Redesigning an antibody Fv against a Geobacteraceae Hpt domain-containing protein

The starting design was an antibody Fv set against a largely helical surface of an Hpt domain-containing protein from Geobacteraceae. All structures and binding changes here were predicted by computation, not observed in experiments.

Target: MKNAEKSDRIVVQVDAEIQEAIPFFLELRKKNIAEIMTALNDKDYDQVKRLGHNIKGSGGSYGFDEVSRIGLDLETAALEQNDNAMRNLTGELEDYLARVEIVYV

Starting design: VH: QVQLQQPGAELVRPGASVKLSCKASGYTFTDHPINWFKQRPDQGLEWIGRIIPRRGTAHYNQKFKDKAILTVDRSSSTAYMQLSSLTSEDSAVYYCTRIDYLGYDGKLESYWGQGTSVTVSS VL: DVVMTQTPLSLPVSLGDQASISCRSSQTLDLDDLGSFLHWYLQKPGQSPKLLIYKASDRASGVPDRFSGSGSGTDFTLKISRVEAEDLGVYFCSQGLKLPYTFGGGTKLEIK

Predicted starting complex, target first:
């Protein structure tokens, strides 16, 4: 990756008190992406709604407000059965998780 | 293969300081935190603190905040813990560790140095 | 600090026995949908601790399936279905949820 530590990273400041939990949080969100894509391929929008709801509730406590925003938008898109929006939001989540850099404070 | 090398023993005098080393190999040193633990035979294990090698920042158990200083030398892939004002209470085995939080399969691994036995005696 | 209480302190067994070790924490170790931040280690004589179980029930890499962990909240159990000679040593539980990380006092698994 060229110059990854400069323009391509999203810095998230996280309380060192919860540092042990953060890798598990991030891995679970990556598993959610795979689950959402499977649900989308099956047109199971109720499952996308449930996953979006869980993602929405998860991010703020750890300093990942963008994860919570995407979760809310996924939940909304699932209620509207907007397949394209759900796919775009899932890609956005994947890109975010690939770019995040944790700074413990 | 991941390895954390520590010297086996240090004999030191009361009131002195000692700087314990932890030489990392087999991985990218700056990608993983290093934790330090103290173990006395009748006191079990105590977490001393953690250092983030990329930034050199450390977080401490308040119990050890005036006792231990964690540092790194990135060029030699080595973490250090300096213990100051040594007393008999500091006689213990000290471990450095790297705990991997995930492979793809979600399994956690831990890597421990062999430990440095510090003996504080007159 | 979160206090971790292990029982028993000493657990004499014969090879092939089942063994069960209990760990209780002074506050919940559960965090949201992430599970319980309770870990088990084995320390053999003259060796450094080795992680066996993390997050209450997940086996670390290379740990045989005769080791199992269970529990949530404040009450946790480590079970060994058939004790082998290589399993002898001192077992510690630890919590990784609240700083400082804390450990139980240990359970020595030894031959009767």

Numbering ran sequentially along each chain, not by an antibody scheme. VH Y101 and L102 and VL F37, Y54 and K55 surrounded target F24. In CDR-L1, VL L34 lay against target F25 and Y62, VL D33 formed a salt bridge with target R29, and VL H39 hydrogen-bonded to target E20. CDR-H2 and CDR-L3 met the target around A16, E17 and Q19.

The first substitution was VL L99→P in CDR-L3, where leucine touched target E17 and hydrogen-bonded to it through the backbone. Against the starting design, the variant was predicted to bind more weakly and was dropped. No reliable pose emerged, but proline lacks a backbone NH and restricts loop shape, either of which could have disturbed that bond.

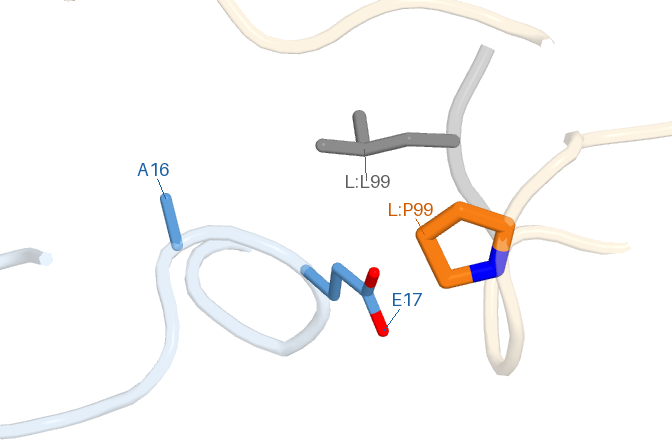
VL L99→P beside target A16 and E17, with the old side chain gray, the new one orange and target residues blue. These views use one predicted model apiece and draw its polar contacts as dashes; some don't hold up in repeat predictions, and the text doesn't count them.

VH H59→N changed a CDR-H2 histidine that rested on target A16. With it, the modelled association seemed to deteriorate, so histidine stayed. The variant could not be placed with confidence; perhaps the smaller amide covered the alanine less well than the ring had.

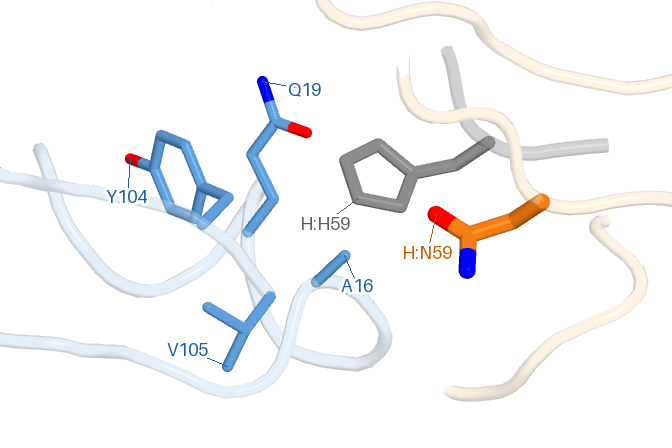
VH H59→N with target A16, Q19, Y104 and V105.

VL K55→M replaced a CDR-L2 lysine lying against target F24. The substitution weakened predicted binding and was set aside. Methionine usually suits an aromatic neighbor, so the lysine's charge may have mattered, but the pose was too uncertain to tell.

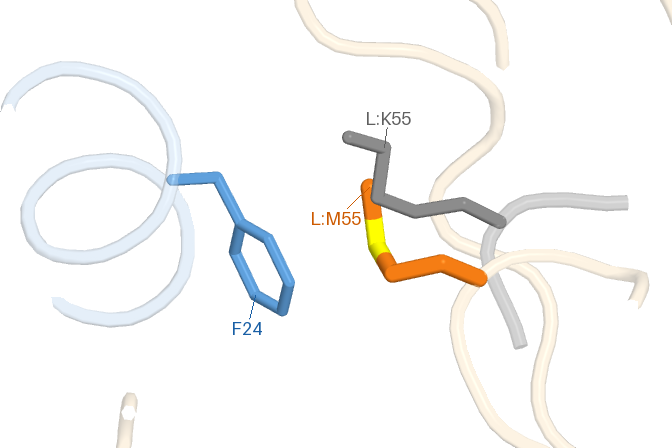
VL K55→M beside target F24.

VH R50→Q altered a CDR-H2 arginine that touched target Q19 and hydrogen-bonded both to it and to the target A16 backbone. Carrying glutamine, the Fv was expected to bind more strongly, and it became the best design so far. Only the hydrogen bond to target Q19 remained at this position. A shorter, neutral side chain may have supplied it without the cost of partly burying a charge.

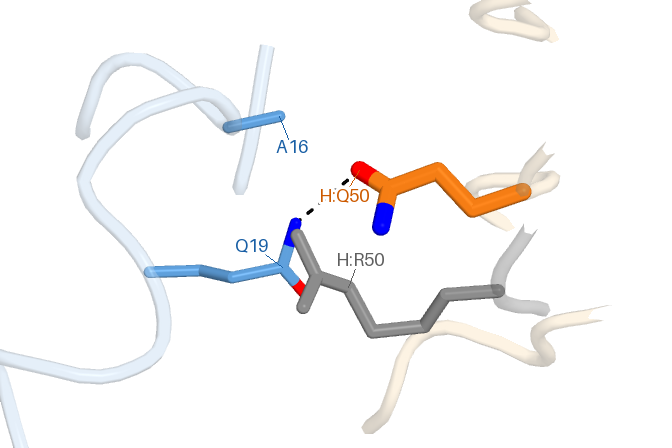
VH R50→Q with target A16 and Q19.

Next came VL L34→V, at the CDR-L1 leucine touching target F25 and Y62. The computed verdict was a severely impaired binder, and leucine was retained. No dependable structure was obtained. Valine, shorter and branched at its beta carbon, may have fitted this hydrophobic patch poorly.

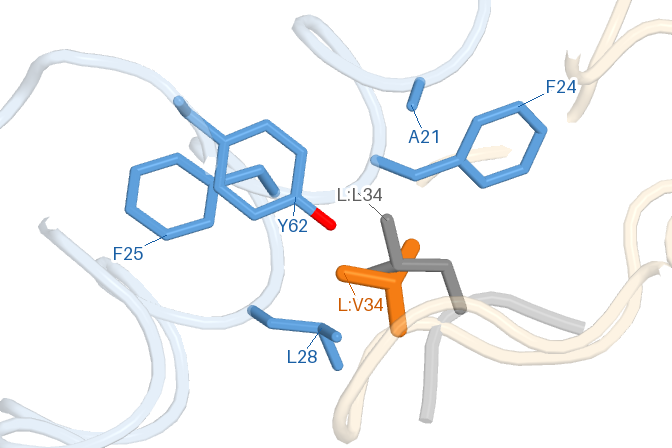
VL L34→V among target A21, F24, F25, L28 and Y62.

VL L99→F replaced the CDR-L3 leucine, which at this stage simply rested against target E17. Relative to the best design so far, predicted affinity was raised, and the substitution was carried forward. Phenylalanine contacted target A16 as well as E17 and made a backbone hydrogen bond to the latter. Its broad ring probably covered this target loop more fully while, unlike proline, leaving the backbone free to bond.

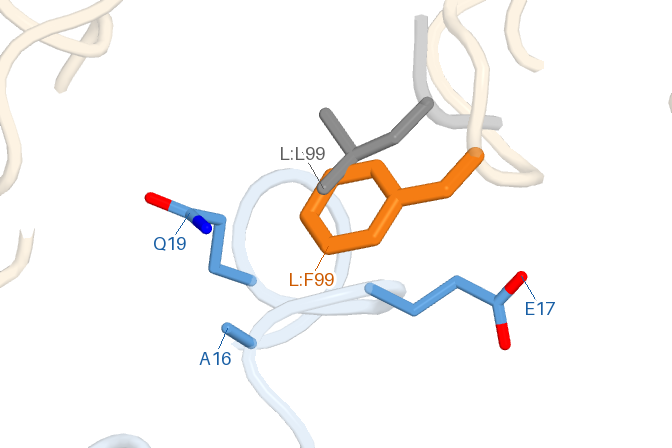
VL L99→F with target A16, E17 and Q19.

VH I52→S changed a CDR-H2 isoleucine in contact with target Y104 and V105. Set against the best design so far, the variant bound more tightly in the model and was adopted. Serine had no lasting target contact. Elsewhere, VL L34 reached target L28, VL K98 met target E17, and the VL F99 backbone bond now went to the backbone of that glutamate. Removing bulk may have let the Fv settle more favorably on its VL side.

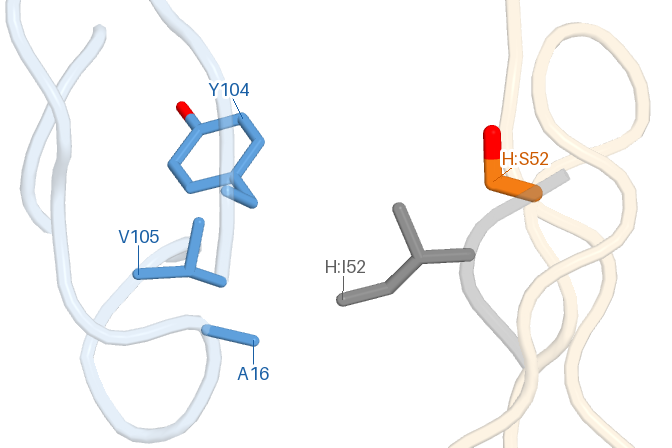
VH I52→S with target A16, Y104 and V105.

VL L34→T was tried with the leucine now lying on target F25 and L28. The predicted association seemed to deteriorate sharply, and the variant was discarded. Threonine touched target F24, F25 and L28, so contact alone was not enough. A short, beta-branched side chain bearing a hydroxyl was probably a poor match for these nonpolar neighbors.

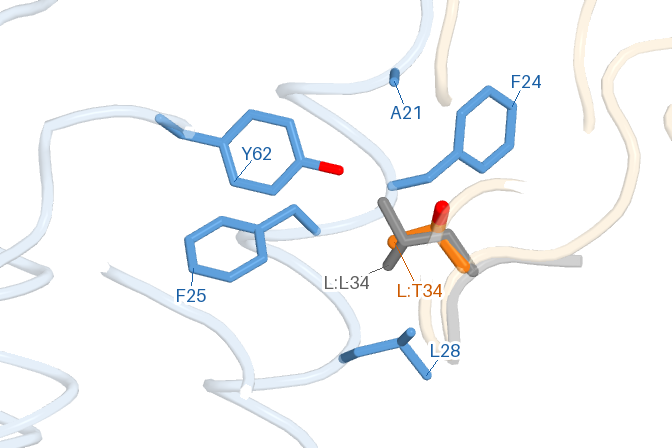
VL L34→T among target A21, F24, F25, L28 and Y62.

VL K98→H exchanged the CDR-L3 lysine that leaned on target E17. The substitution strengthened computed binding and joined the best design so far. Histidine only grazed that glutamate. VH I99 gained contact with target Q19, VH H59 left target A16, and the VL F99 bond reverted to its earlier form. VH D100 also came near the like-charged target E20. These mixed shifts did not clearly explain the gain.

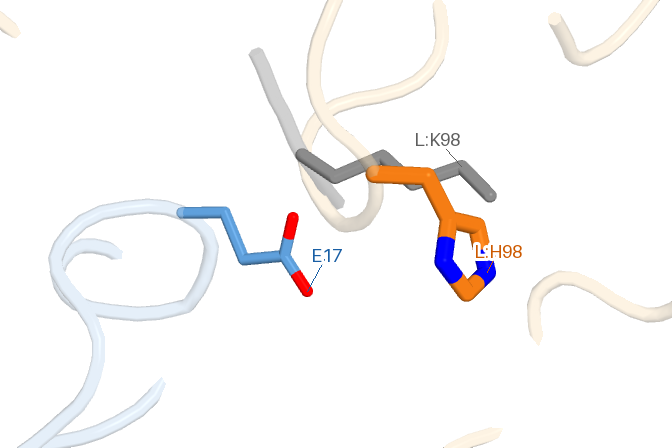
VL K98→H beside target E17.

VH L102→V shortened a CDR-H3 leucine spanning target P23, F24 and E27. Carrying valine, the Fv was predicted to be a far weaker binder, so leucine stayed. Valine made no persistent contact. VH Y101 picked up target F24, but VH I99 lost target Q19, and VH D100 and L108 drew away from target E20. Branching next to the backbone may have distorted the loop.

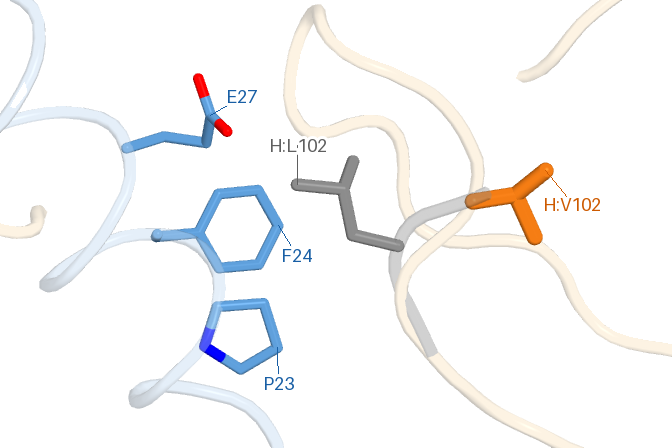
VH L102→V with target P23, F24 and E27.

VL F99→Y added a hydroxyl to the ring covering target A16 and E17. The model's verdict was a greatly impaired binder, and phenylalanine was kept. Tyrosine preserved the local contacts and backbone bond, while VH L102 lost target P23 and VH D100 and L108 moved off target E20. Accommodating the hydroxyl may have shifted the Fv at the expense of CDR-H3.

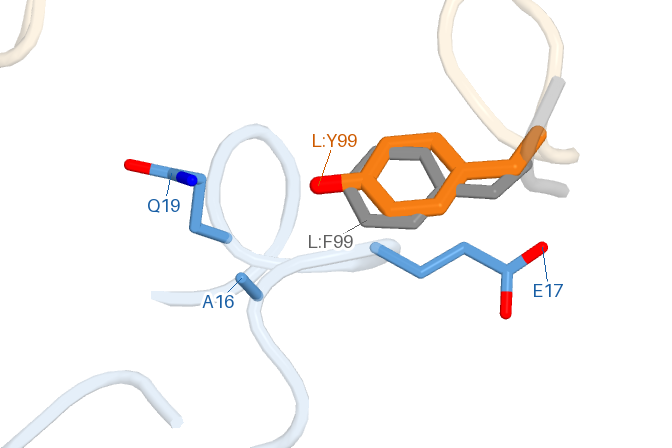
VL F99→Y with target A16, E17 and Q19.

VH L108→M replaced a CDR-H3 leucine that sat against target E20 and F24. Relative to the best design so far, predicted affinity was greatly lowered, and the substitution was rejected. Methionine found no stable contact. VH H59 gained target A16 and VH Y101 gained target E20, but VH D100 left that glutamate, VH I99 lost target Q19 and VL D33 lost target L28. The more flexible chain probably failed to fill the space as leucine had.

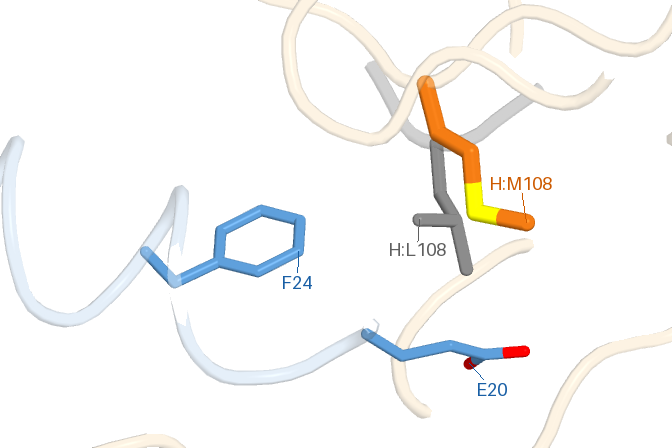
VH L108→M with target E20 and F24.

VL L31→F enlarged a CDR-L1 residue touching target Y62. Compared with the best design so far, the variant was computed to bind more weakly and was not kept. The ring reached target I18 and A21 as well as Y62, VL D32 hydrogen-bonded to target S61, and VL L34 met target A21. The added contacts did not account for the loss, though crowding was possible.

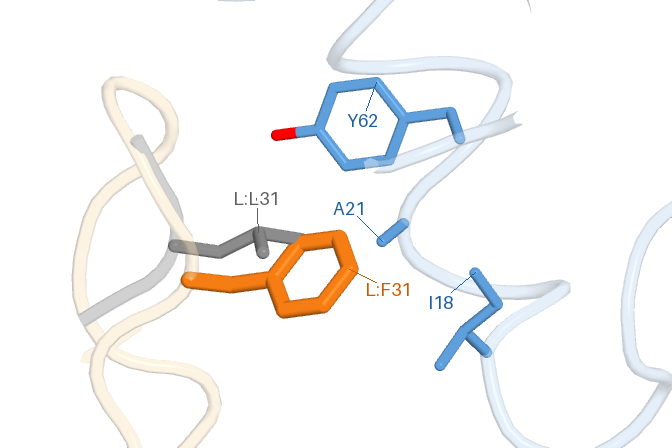
VL L31→F with target I18, A21 and Y62.

VH L102→R put a long, charged side chain in place of the leucine on target P23, F24 and E27. The modelled association seemed to hold, and the best design so far was left unchanged. Like valine, arginine had no sustained contact; again VH Y101 gained target F24, VH I99 lost target Q19 and VH D100 left target E20. This time, however, VH L108 stayed on target E20. Preserving the loop's arrangement may therefore have mattered more than the contacts of VH L102 itself.

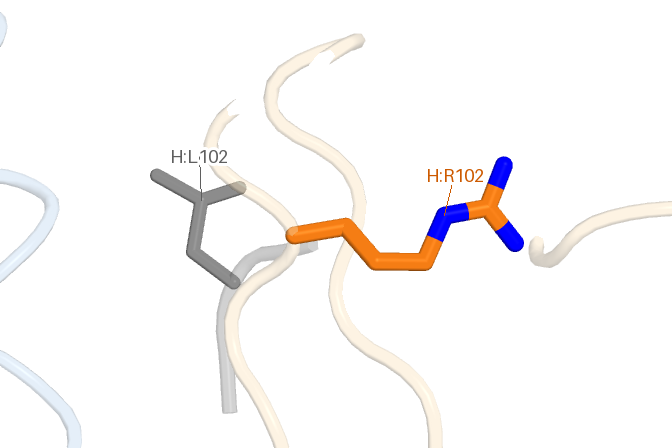
VH L102→R, with the old binder laid onto the new pose and no target residue near enough to draw.

VL L34→I swapped the leucine on target F25 and L28 for its isomer. This weakened predicted binding, and leucine remained. Isoleucine touched target F24 and F25 but not L28, and VH D100 and L108 withdrew from target E20. Since size and hydrophobicity were conserved, shape probably mattered, consistent with the larger losses for the smaller beta-branched valine and threonine.

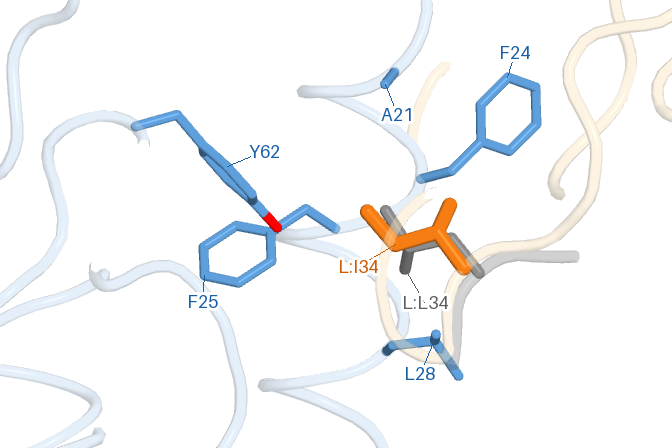
VL L34→I among target A21, F24, F25, L28 and Y62.

The best design overall carried VH R50→Q + VH I52→S + VL K98→H + VL L99→F. It was predicted to bind far better than the starting design, with a confidently modelled interface.

Final design: VH: QVQLQQPGAELVRPGASVKLSCKASGYTFTDHPINWFKQRPDQGLEWIGQISPRRGTAHYNQKFKDKAILTVDRSSSTAYMQLSSLTSEDSAVYYCTRIDYLGYDGKLESYWGQGTSVTVSS VL: DVVMTQTPLSLPVSLGDQASISCRSSQTLDLDDLGSFLHWYLQKPGQSPKLLIYKASDRASGVPDRFSGSGSGTDFTLKISRVEAEDLGVYFCSQGLHFPYTFGGGTKLEIK

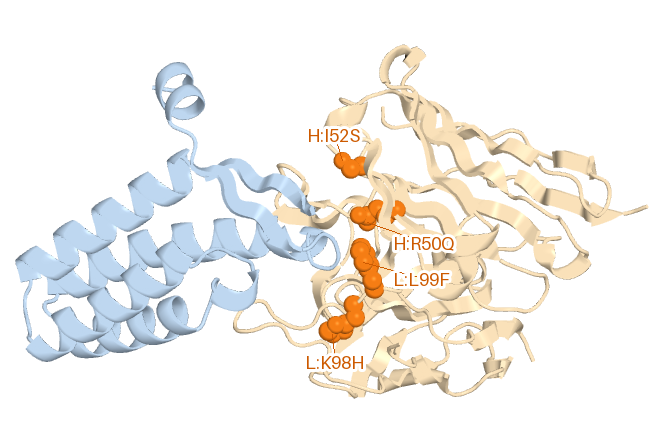
The whole final complex, with the target pale blue, the binder pale orange and side chains that differ from the start as orange spheres.

The predictions favored closely fitted nonpolar cover over target F24, F25 and L28, especially leucine at VL 34 and VH 108. Over target A16 and E17, they preferred phenylalanine at VL 99, with histidine beside it at VL 98. In CDR-H2 they favored a neutral glutamine at VH 50 to bond with target Q19, a small serine at VH 52 and the original histidine at VH 59. VL L31 and K55 fared better than their replacements, while VH 102 accepted leucine or arginine. The final model also kept polar links from VL D32, D33 and H39 to target Y62, R29 and E20, respectively, though these positions were never varied. The predictions argued against beta-branched residues at VL 34, valine at VH 102, methionine at VH 108, and proline or tyrosine at VL 99, and against assuming that more contacts meant a better fit.